Scientist: What surface of the target does this nanobody cover? The target is a bacterial ribonuclease H.

Its sequence is: MNSDNTWSALRKDVYIYTDGGCHGNPGPGAWAALLRWQGQEKGFSGFDPQTTNNRMELMAAIHGLGQLKRPMTVHLYSDSQYVVKGMTSYIADWRCNNWQTAVKKKIKNLDLWQELDRLNQKHHVTWHWVRGHDGHLENEYVDGLVQKTIKTHLDKATSSSHVIL

The starting nanobody is: QVKLEESGGGSVQAGGSLRLSCAASGHISSIHVMGWFRQVPGKEREGVARINSVSGSTWYADSVRDRFTISQDNAKNTVYLQMNSLKLEDTAIYYCTLLAALRDDGNLLIRVWGQGTQVTVSS

Predicted structure:
């Protein structure tokens, strides 16, 4: 009687759904990713006490792709135009221009862009931009995981050894 | 282990209303998404509405926006779909679905589908 997701056992592609956010910008934040492969789905998240929305969106994609042990065909879904446009429209020019803006400063979040570019080149990744209204249950799940991850870590900070009056 | 039970389907004339319910039995984590898909025979399932257990955030397909309302009762692990101003094209089998962590501290997820409930809209 098991109605588990058996149709995915016939697919070799990996599906990754990402989200990131923070309270304040900058402020405490989290990233989350959901990976689906061969009928199995796994969620991952992490907390950063002082970060930005864009850094957490990049981190979600980095950690999502970073779970893969070998080159894979990947469909990655993000609601971040920053991440998706960066990877699909700007990354080649950034490489050619020594990762600089028009005013000869390094692009923001260079450390994360370089790592994401490395992972993108390791795998065959199709980047899908999704509006937050596009009906992917998986993107809604990772949004909830981000919010819970932030709340859990903030609650630990206020209720544990960090609370001194 | 986790099962979904849908109810509230049936037949109604165009312009009428129906209310679907979906109750999850078994243990589910506080982080989950529940929602409704529908399927017309011969077509792929399409998303209708979903709700996030953590934020209460909702989403609706454009074809049902302003006519359908999803809500939740987390104490009962139940979601409701209020369907107003029903149209002939709303005729379909409606499936409840759940995506949740298997354990509160684990990263393995489960995806559960209900058996479906028929909604038929006639002129």

Colleague: It covers a helical face running from L137 to T149, the loop just before it, and neighbouring strands carrying L34, R36 and E41 to G43. Hydrophobic target residues such as L137, Y141 and L145 lie among charged ones such as E138, E140 and K148. Numbering is sequential along each chain, with no antibody scheme. All structures and effects on binding here come from computed predictions, not from measurements.

Scientist: The first trial combines H32Y in CDR1 with L108P in CDR3. How does it do?

Colleague: It scores above the start and becomes the working design. H32 only grazes the target's Y141, while L108 rests on its Q40 and K42, and neither replacement keeps a lasting contact. Binder S30 and G106 gain hydrogen bonds to target K148 and Y141, while N52, N107 and L109 give up some hydrogen bonding. Proline may stiffen CDR3 usefully, but the two edits can't be separated.

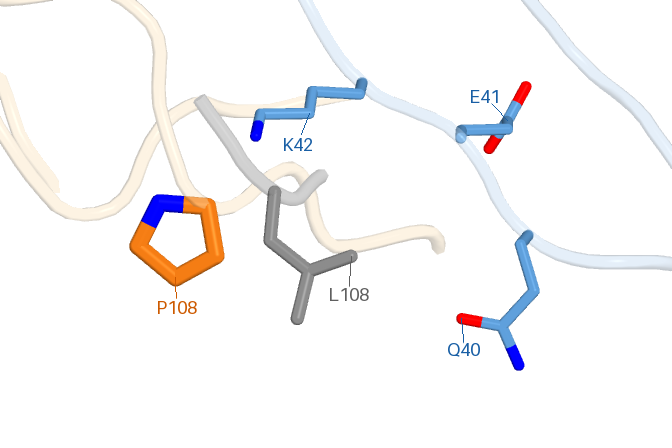
The binder's L108P edit is shown near target Q40, E41 and K42, with the old side chain gray, the new one orange and target residues blue. Each close-up shows one of several predicted models, with close polar atoms joined by dashes; the text goes by what most predictions agree on, which may be fewer bonds.

Scientist: What about V33I in CDR1 with N107L in CDR3?

Colleague: That scores far below the working design. Beforehand, V33 sits against target L137, E140 and Y141, and N107 hydrogen-bonds to the backbone of target G43. Afterwards the nanobody can't be placed reliably, so there are no new contacts to interpret.

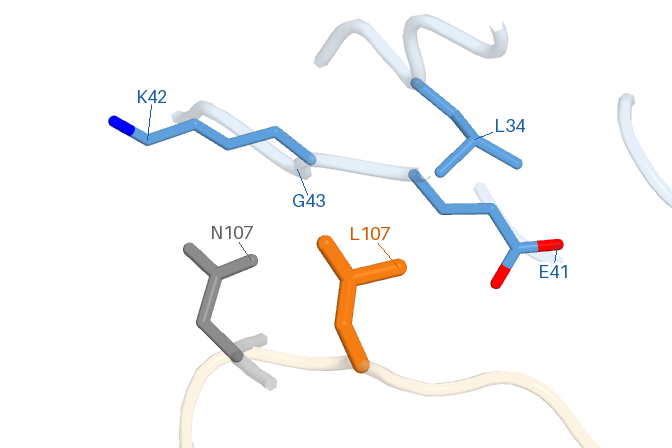
N107L is shown with target L34, E41, K42 and G43.

Scientist: And N107L alone?

Colleague: It also scores far below, again with no dependable placement, so this edit is enough to cause a large drop. A leucine side chain can't hydrogen-bond, and its greasy bulk probably suits the polar backbone at target G43 poorly.

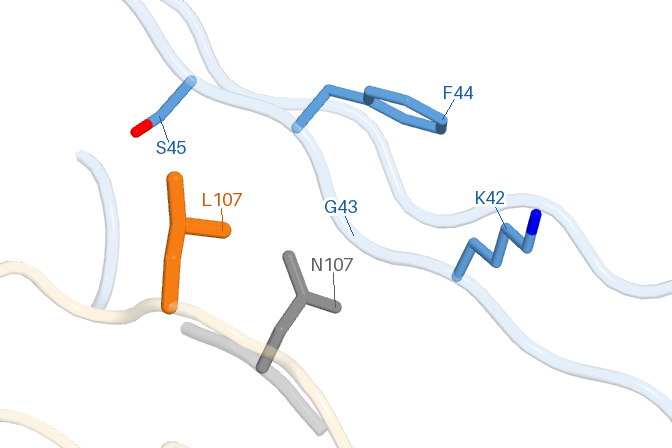
N107L is shown beside target K42, G43, F44 and S45.

Scientist: How do A100R and L109V, both in CDR3, fare?

Colleague: The pair scores below the working design. R100 merely brushes target Y141, as alanine does, and V109 keeps leucine's contacts with target L34, E41, K42 and Y141. Binder N52 even regains a hydrogen bond to target E140, so the contacts don't explain the decline.

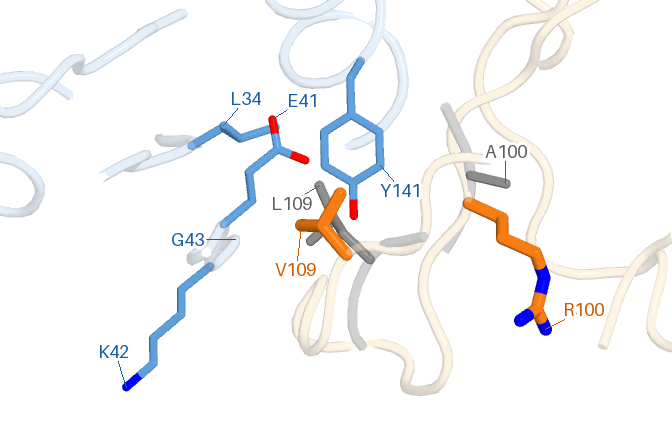
L109V and A100R are shown with target L34, E41, K42 and Y141.

Scientist: What happens with V54Y in CDR2 and R111H in CDR3?

Colleague: The result scores far below. Binder position 54 shifts from target G144 to Q147 and K148. H111 hydrogen-bonds to target R36, but arginine's salt bridges to target E41 and E138 are gone, as is the bond from binder G106 to target Y141. Shorter, mostly neutral histidine plausibly serves that acidic pair poorly, though tyrosine may contribute.

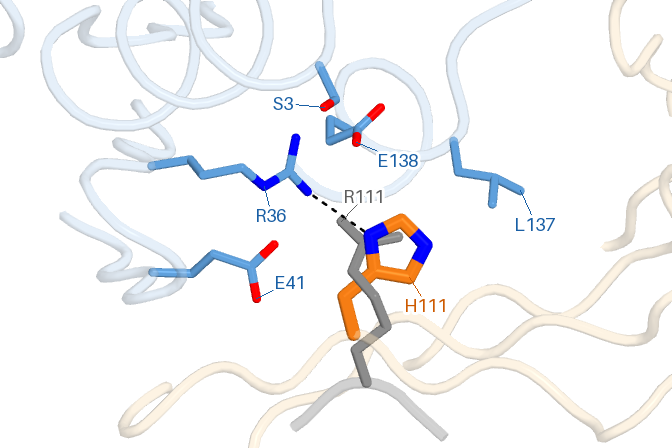
R111H is shown among target R36, E41, L137 and E138.

Scientist: And G106F by itself, in CDR3?

Colleague: It scores below the working design. Glycine's backbone hydrogen bond to target Y141 gives way to a ring lying on target L145, and binder N107 moves its packing from target G43 to K42. The added hydrophobic contact apparently doesn't repay the disturbance to the loop.

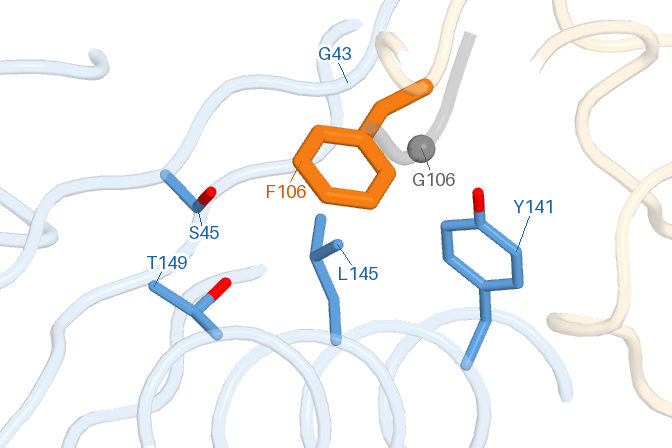
G106F is shown near target G43, Y141 and L145.

Scientist: Suppose G106F comes with A101S, in the same loop?

Colleague: Then the design scores far below. A101 hardly reaches target Y141, whereas S101 hydrogen-bonds to it. F106 loses glycine's bond to that tyrosine and spreads over target G43, F44, S45 and L145. Given the smaller drop with G106F alone, serine seems to add a cost despite its new bond.

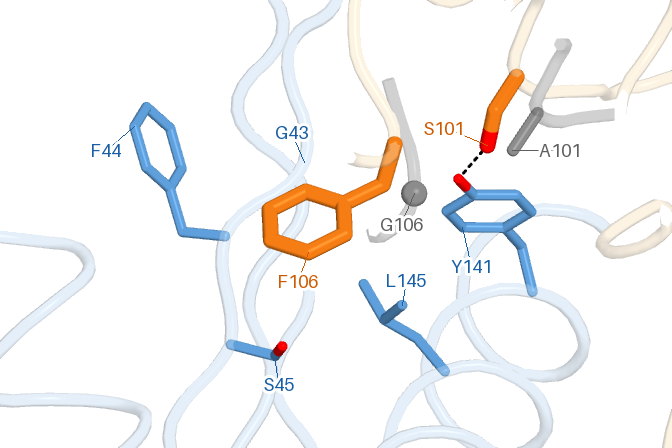
G106F and A101S are shown with target G43, F44, S45, Y141 and L145.

Scientist: What do S55Y in CDR2 and L99W in CDR3 give?

Colleague: A design that scores far below the working one. Y55 turns a faint contact with target D143 into a hydrogen bond and reaches H133. W99 adds target L34 to leucine's contacts with L137, E138 and Y141. However, binder V33 leaves target Y141, and binder R50 loses its salt bridge to E140. The larger rings may be displacing their neighbours.

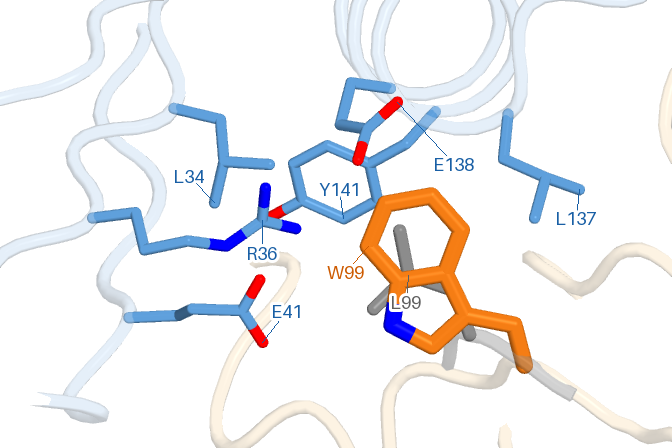
L99W is shown among target L34, L137, E138 and Y141.

Scientist: How about T97M and A101M in CDR3?

Colleague: Together they score far below. The original residues lightly touch target L137 and Y141, respectively, and with the methionines no trustworthy complex emerges. Perhaps one or both sites lack room for a long side chain.

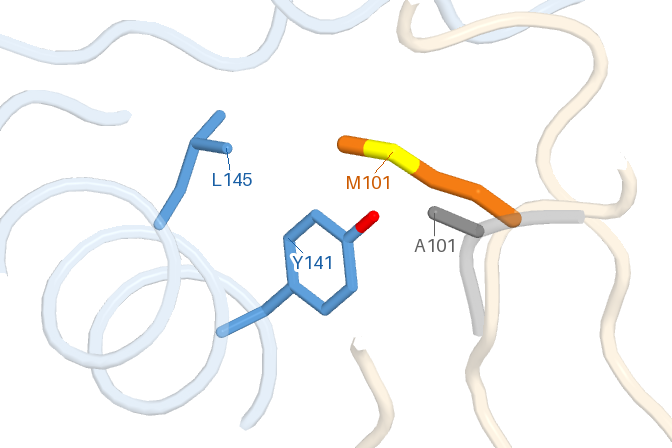
A101M is shown beside target Y141 and L145.

Scientist: And S30N in CDR1 with L109I in CDR3?

Colleague: This trial scores far below the working design. N30 keeps the hydrogen bond to target K148, and I109 trades target K42 for G43. Binder I31 loses target Y141 and K148, while binder Y32 picks up L145 and K148 and framework F37 meets target L137. Mild substitutions thus seem to rearrange CDR1, though either could be responsible.

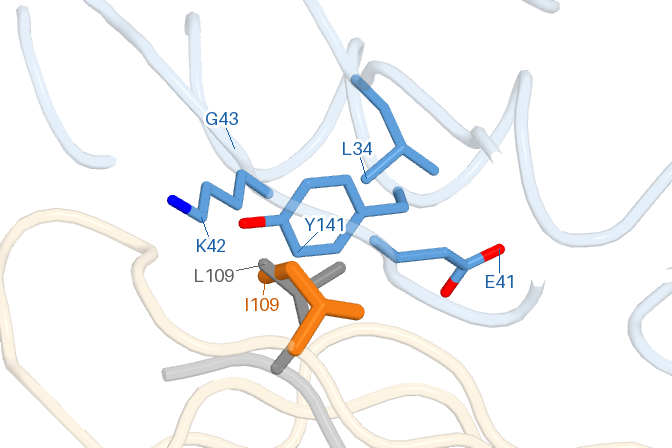
L109I is shown with target L34, E41, K42, G43 and Y141.

Scientist: What does the single CDR3 edit A100V do?

Colleague: It scores far below. Alanine has only a glancing contact with target Y141, yet with valine the nanobody's position becomes uncertain. The loop's shape may depend on a small residue here, which would also fit the drop in the trial containing A100R.

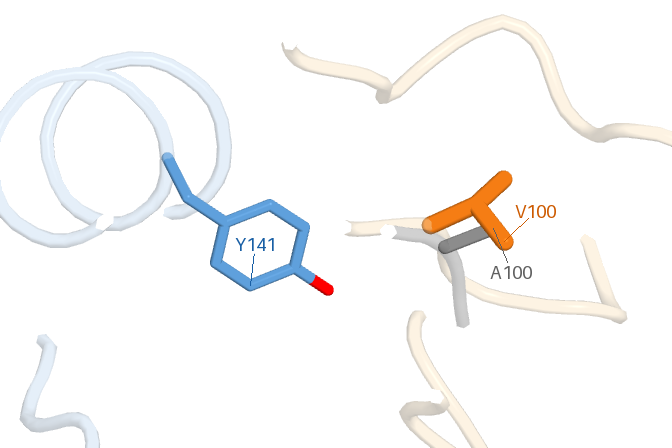
A100V is shown next to target Y141.

Scientist: What about R50L in CDR2 with G106Y in CDR3?

Colleague: That scores above the working design, and both edits are carried forward. R50 has a salt bridge to target E140 and a hydrogen bond to the backbone of G135. L50 gives those up and nestles against target G135 and L137, a sensible setting for a hydrophobic side chain. Y106 exchanges glycine's bond to target Y141 for contact with L145, and binder W59 gains target G135. Since the similar G106F scores below on its own, leucine may supply the benefit, but no trial isolates it.

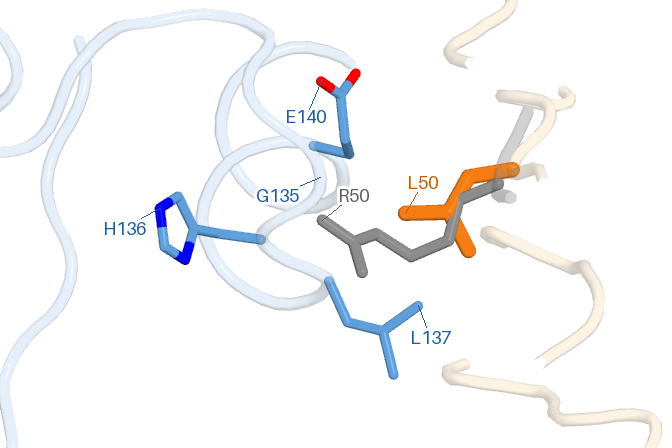
R50L is shown with target G135, H136, L137 and E140.

Scientist: How does L109V do alone on this design?

Colleague: It scores above and joins the working design. Valine touches the same target residues as leucine, L34, E41, K42 and Y141, and a backbone hydrogen bond to E41, which L109 has again in this background, disappears. The contacts don't explain the gain, though a smaller side chain may fit more easily. This casts suspicion on A100R in the earlier pairing, although the background differs.

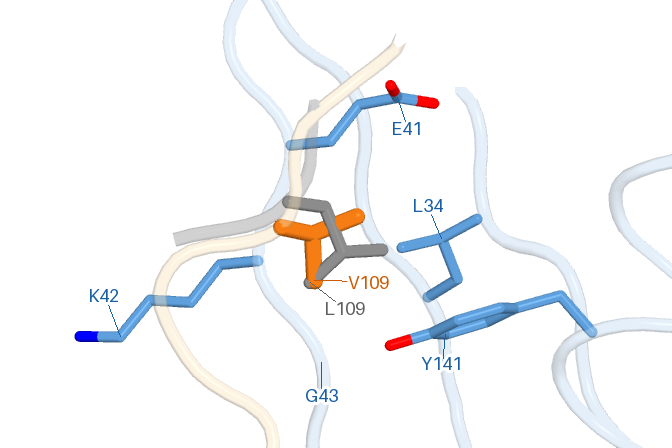
L109V is shown among target L34, E41, K42 and Y141.

Scientist: And two glycines in CDR3, Y106G and N107G?

Colleague: They score about level with the working design, which stays unchanged. Packing against target L145 and K42 goes, but both glycines form backbone hydrogen bonds with target G43. Binder V109 bonds likewise with target E41, and binder A101 settles onto Y141. Backbone pairing along the strand appears to compensate for the missing side chains.

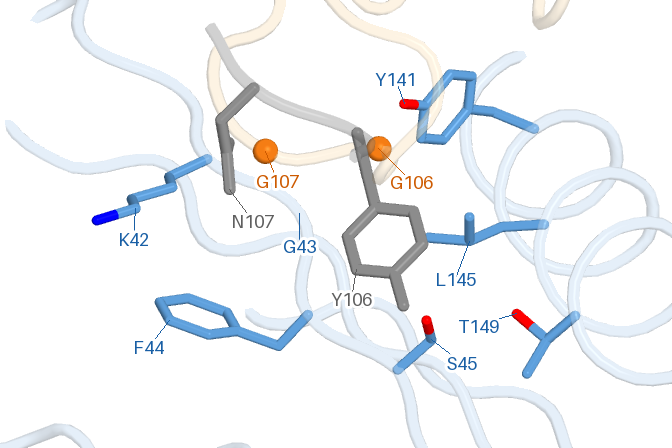
Y106G and N107G are shown near target K42, G43, Y141 and L145.

Scientist: What comes of S30W in CDR1 with V54Y in CDR2?

Colleague: The combination scores far below. S30 now just skims target K148, and tryptophan finds no stable partner. V54 covers target G144, Q147 and K148, whereas tyrosine leaves G144 and extends to K151. A glycine leaves a shallow hollow on a helix, which valine may fill better than a long ring.

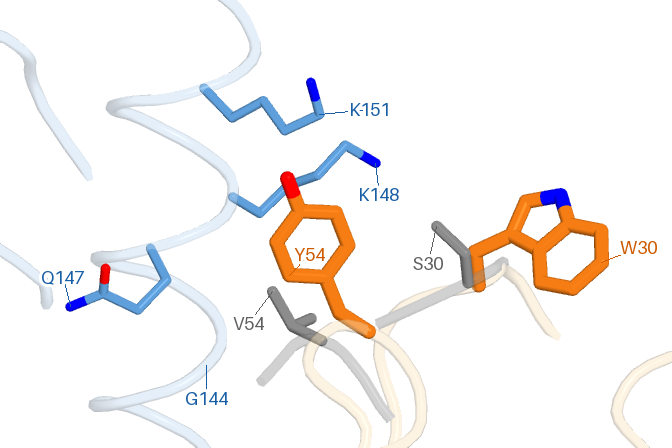
V54Y and S30W are shown with target G144, Q147, K148 and K151.

Scientist: How about N52M in CDR2 and Y106I in CDR3?

Colleague: They score below the working design. N52 hydrogen-bonds to the backbone of target E140. Methionine instead lies on target G144, and binder V54 loses both G144 and Q147, which suggests competition for the same space. I106 keeps target L145 and adds G43 and F44, and its share of the outcome is unclear.

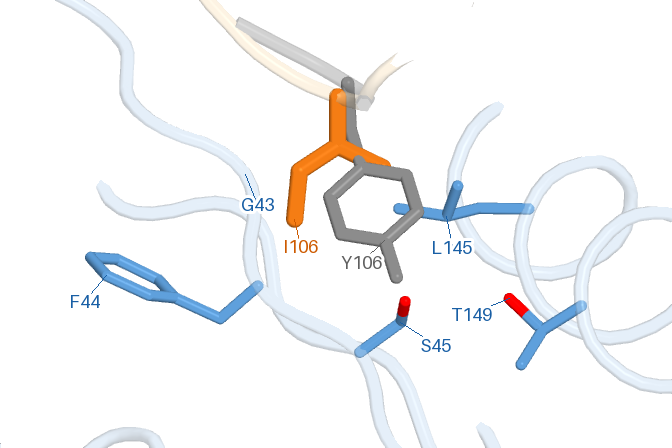
Y106I is shown beside target G43, F44 and L145.

Scientist: And L99R with R111K, both in CDR3?

Colleague: This one scores below. R99 takes over the salt bridges to target E41 and E138 but lacks leucine's contact with L137, while K111 only rests against E41. Both positive side chains now lie near the target's R36. Repulsion and lost hydrophobic packing may outweigh a new hydrogen bond from binder Y106 to target T149.

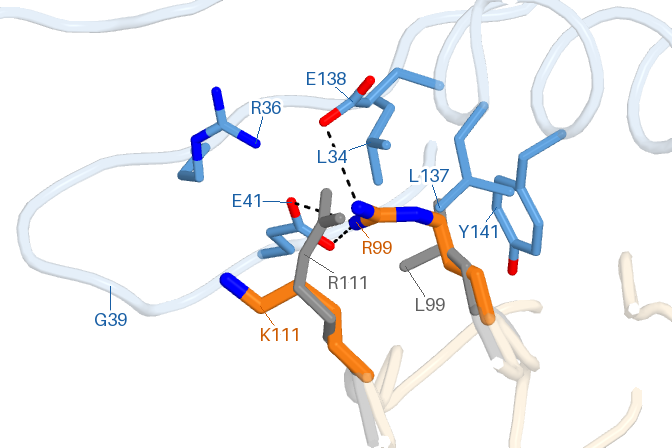
L99R and R111K are shown among target R36, E41, L137, E138 and Y141.

Scientist: What about V54L in CDR2 with Y106V in CDR3?

Colleague: The pair scores below the working design. L54 retains target Q147 and K148 but loses G144, while V106 keeps target L145 and adds G43. Each larger residue tried at binder position 54 leaves G144, which hints at a size limit, although each comes with another edit.

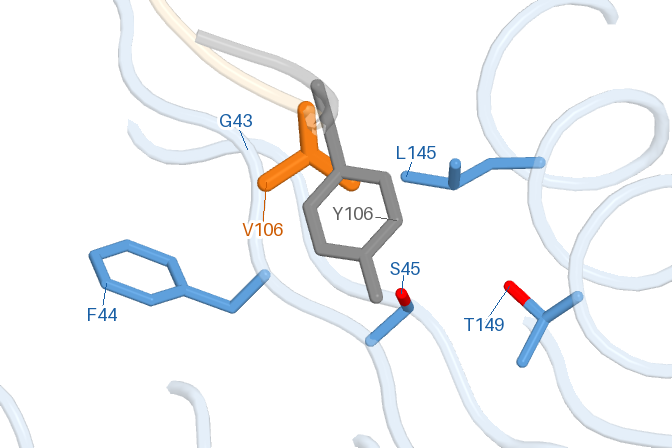
Y106V is shown near target G43, F44, S45 and L145.

Scientist: Which design is best overall?

Colleague: The one carrying H32Y, R50L, G106Y, L108P and L109V. It scores far above the start, and its interface is predicted with confidence.

Its sequence is: QVKLEESGGGSVQAGGSLRLSCAASGHISSIYVMGWFRQVPGKEREGVALINSVSGSTWYADSVRDRFTISQDNAKNTVYLQMNSLKLEDTAIYYCTLLAALRDDYNPVIRVWGQGTQVTVSS

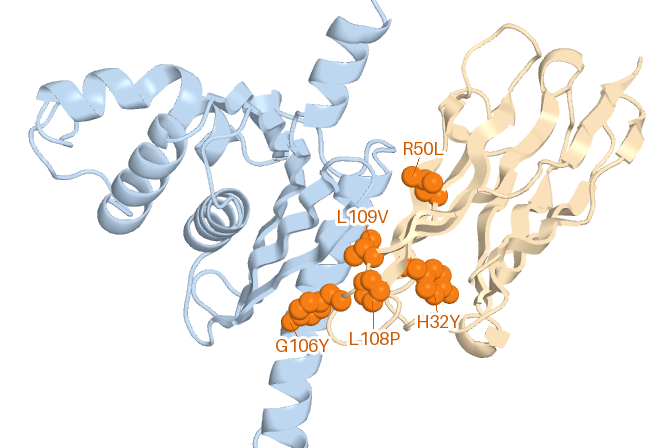
The whole final complex is shown with the target pale blue, the binder pale orange and the side chains that differ from the start as orange spheres.

Scientist: So what does this target want from a binder?

Colleague: The predictions favor modestly sized hydrophobic side chains over the target's L137, Y141 and L145, supplied by binder I31, V33, L50 and L99. They favor valine at binder 109, between the target's strands and Y141, and apparently at 54, over target G144. Binder W59 covers the target loop, and Y106 lies on target L145.

Around that core they favor specific polar partners: binder R111 for target E41 and E138, N52 for the backbone of target E140, and N107 for the backbone of target G43, where glycines at binder 106 and 107 do about as well. They disfavor leucine at binder 107 and valine at 100 and, less certainly because those edits come in pairs, extra bulk at 54, 99 and 101 or replacing R111. Extra contacts alone are a poor guide to predicted binding, especially when they displace existing ones.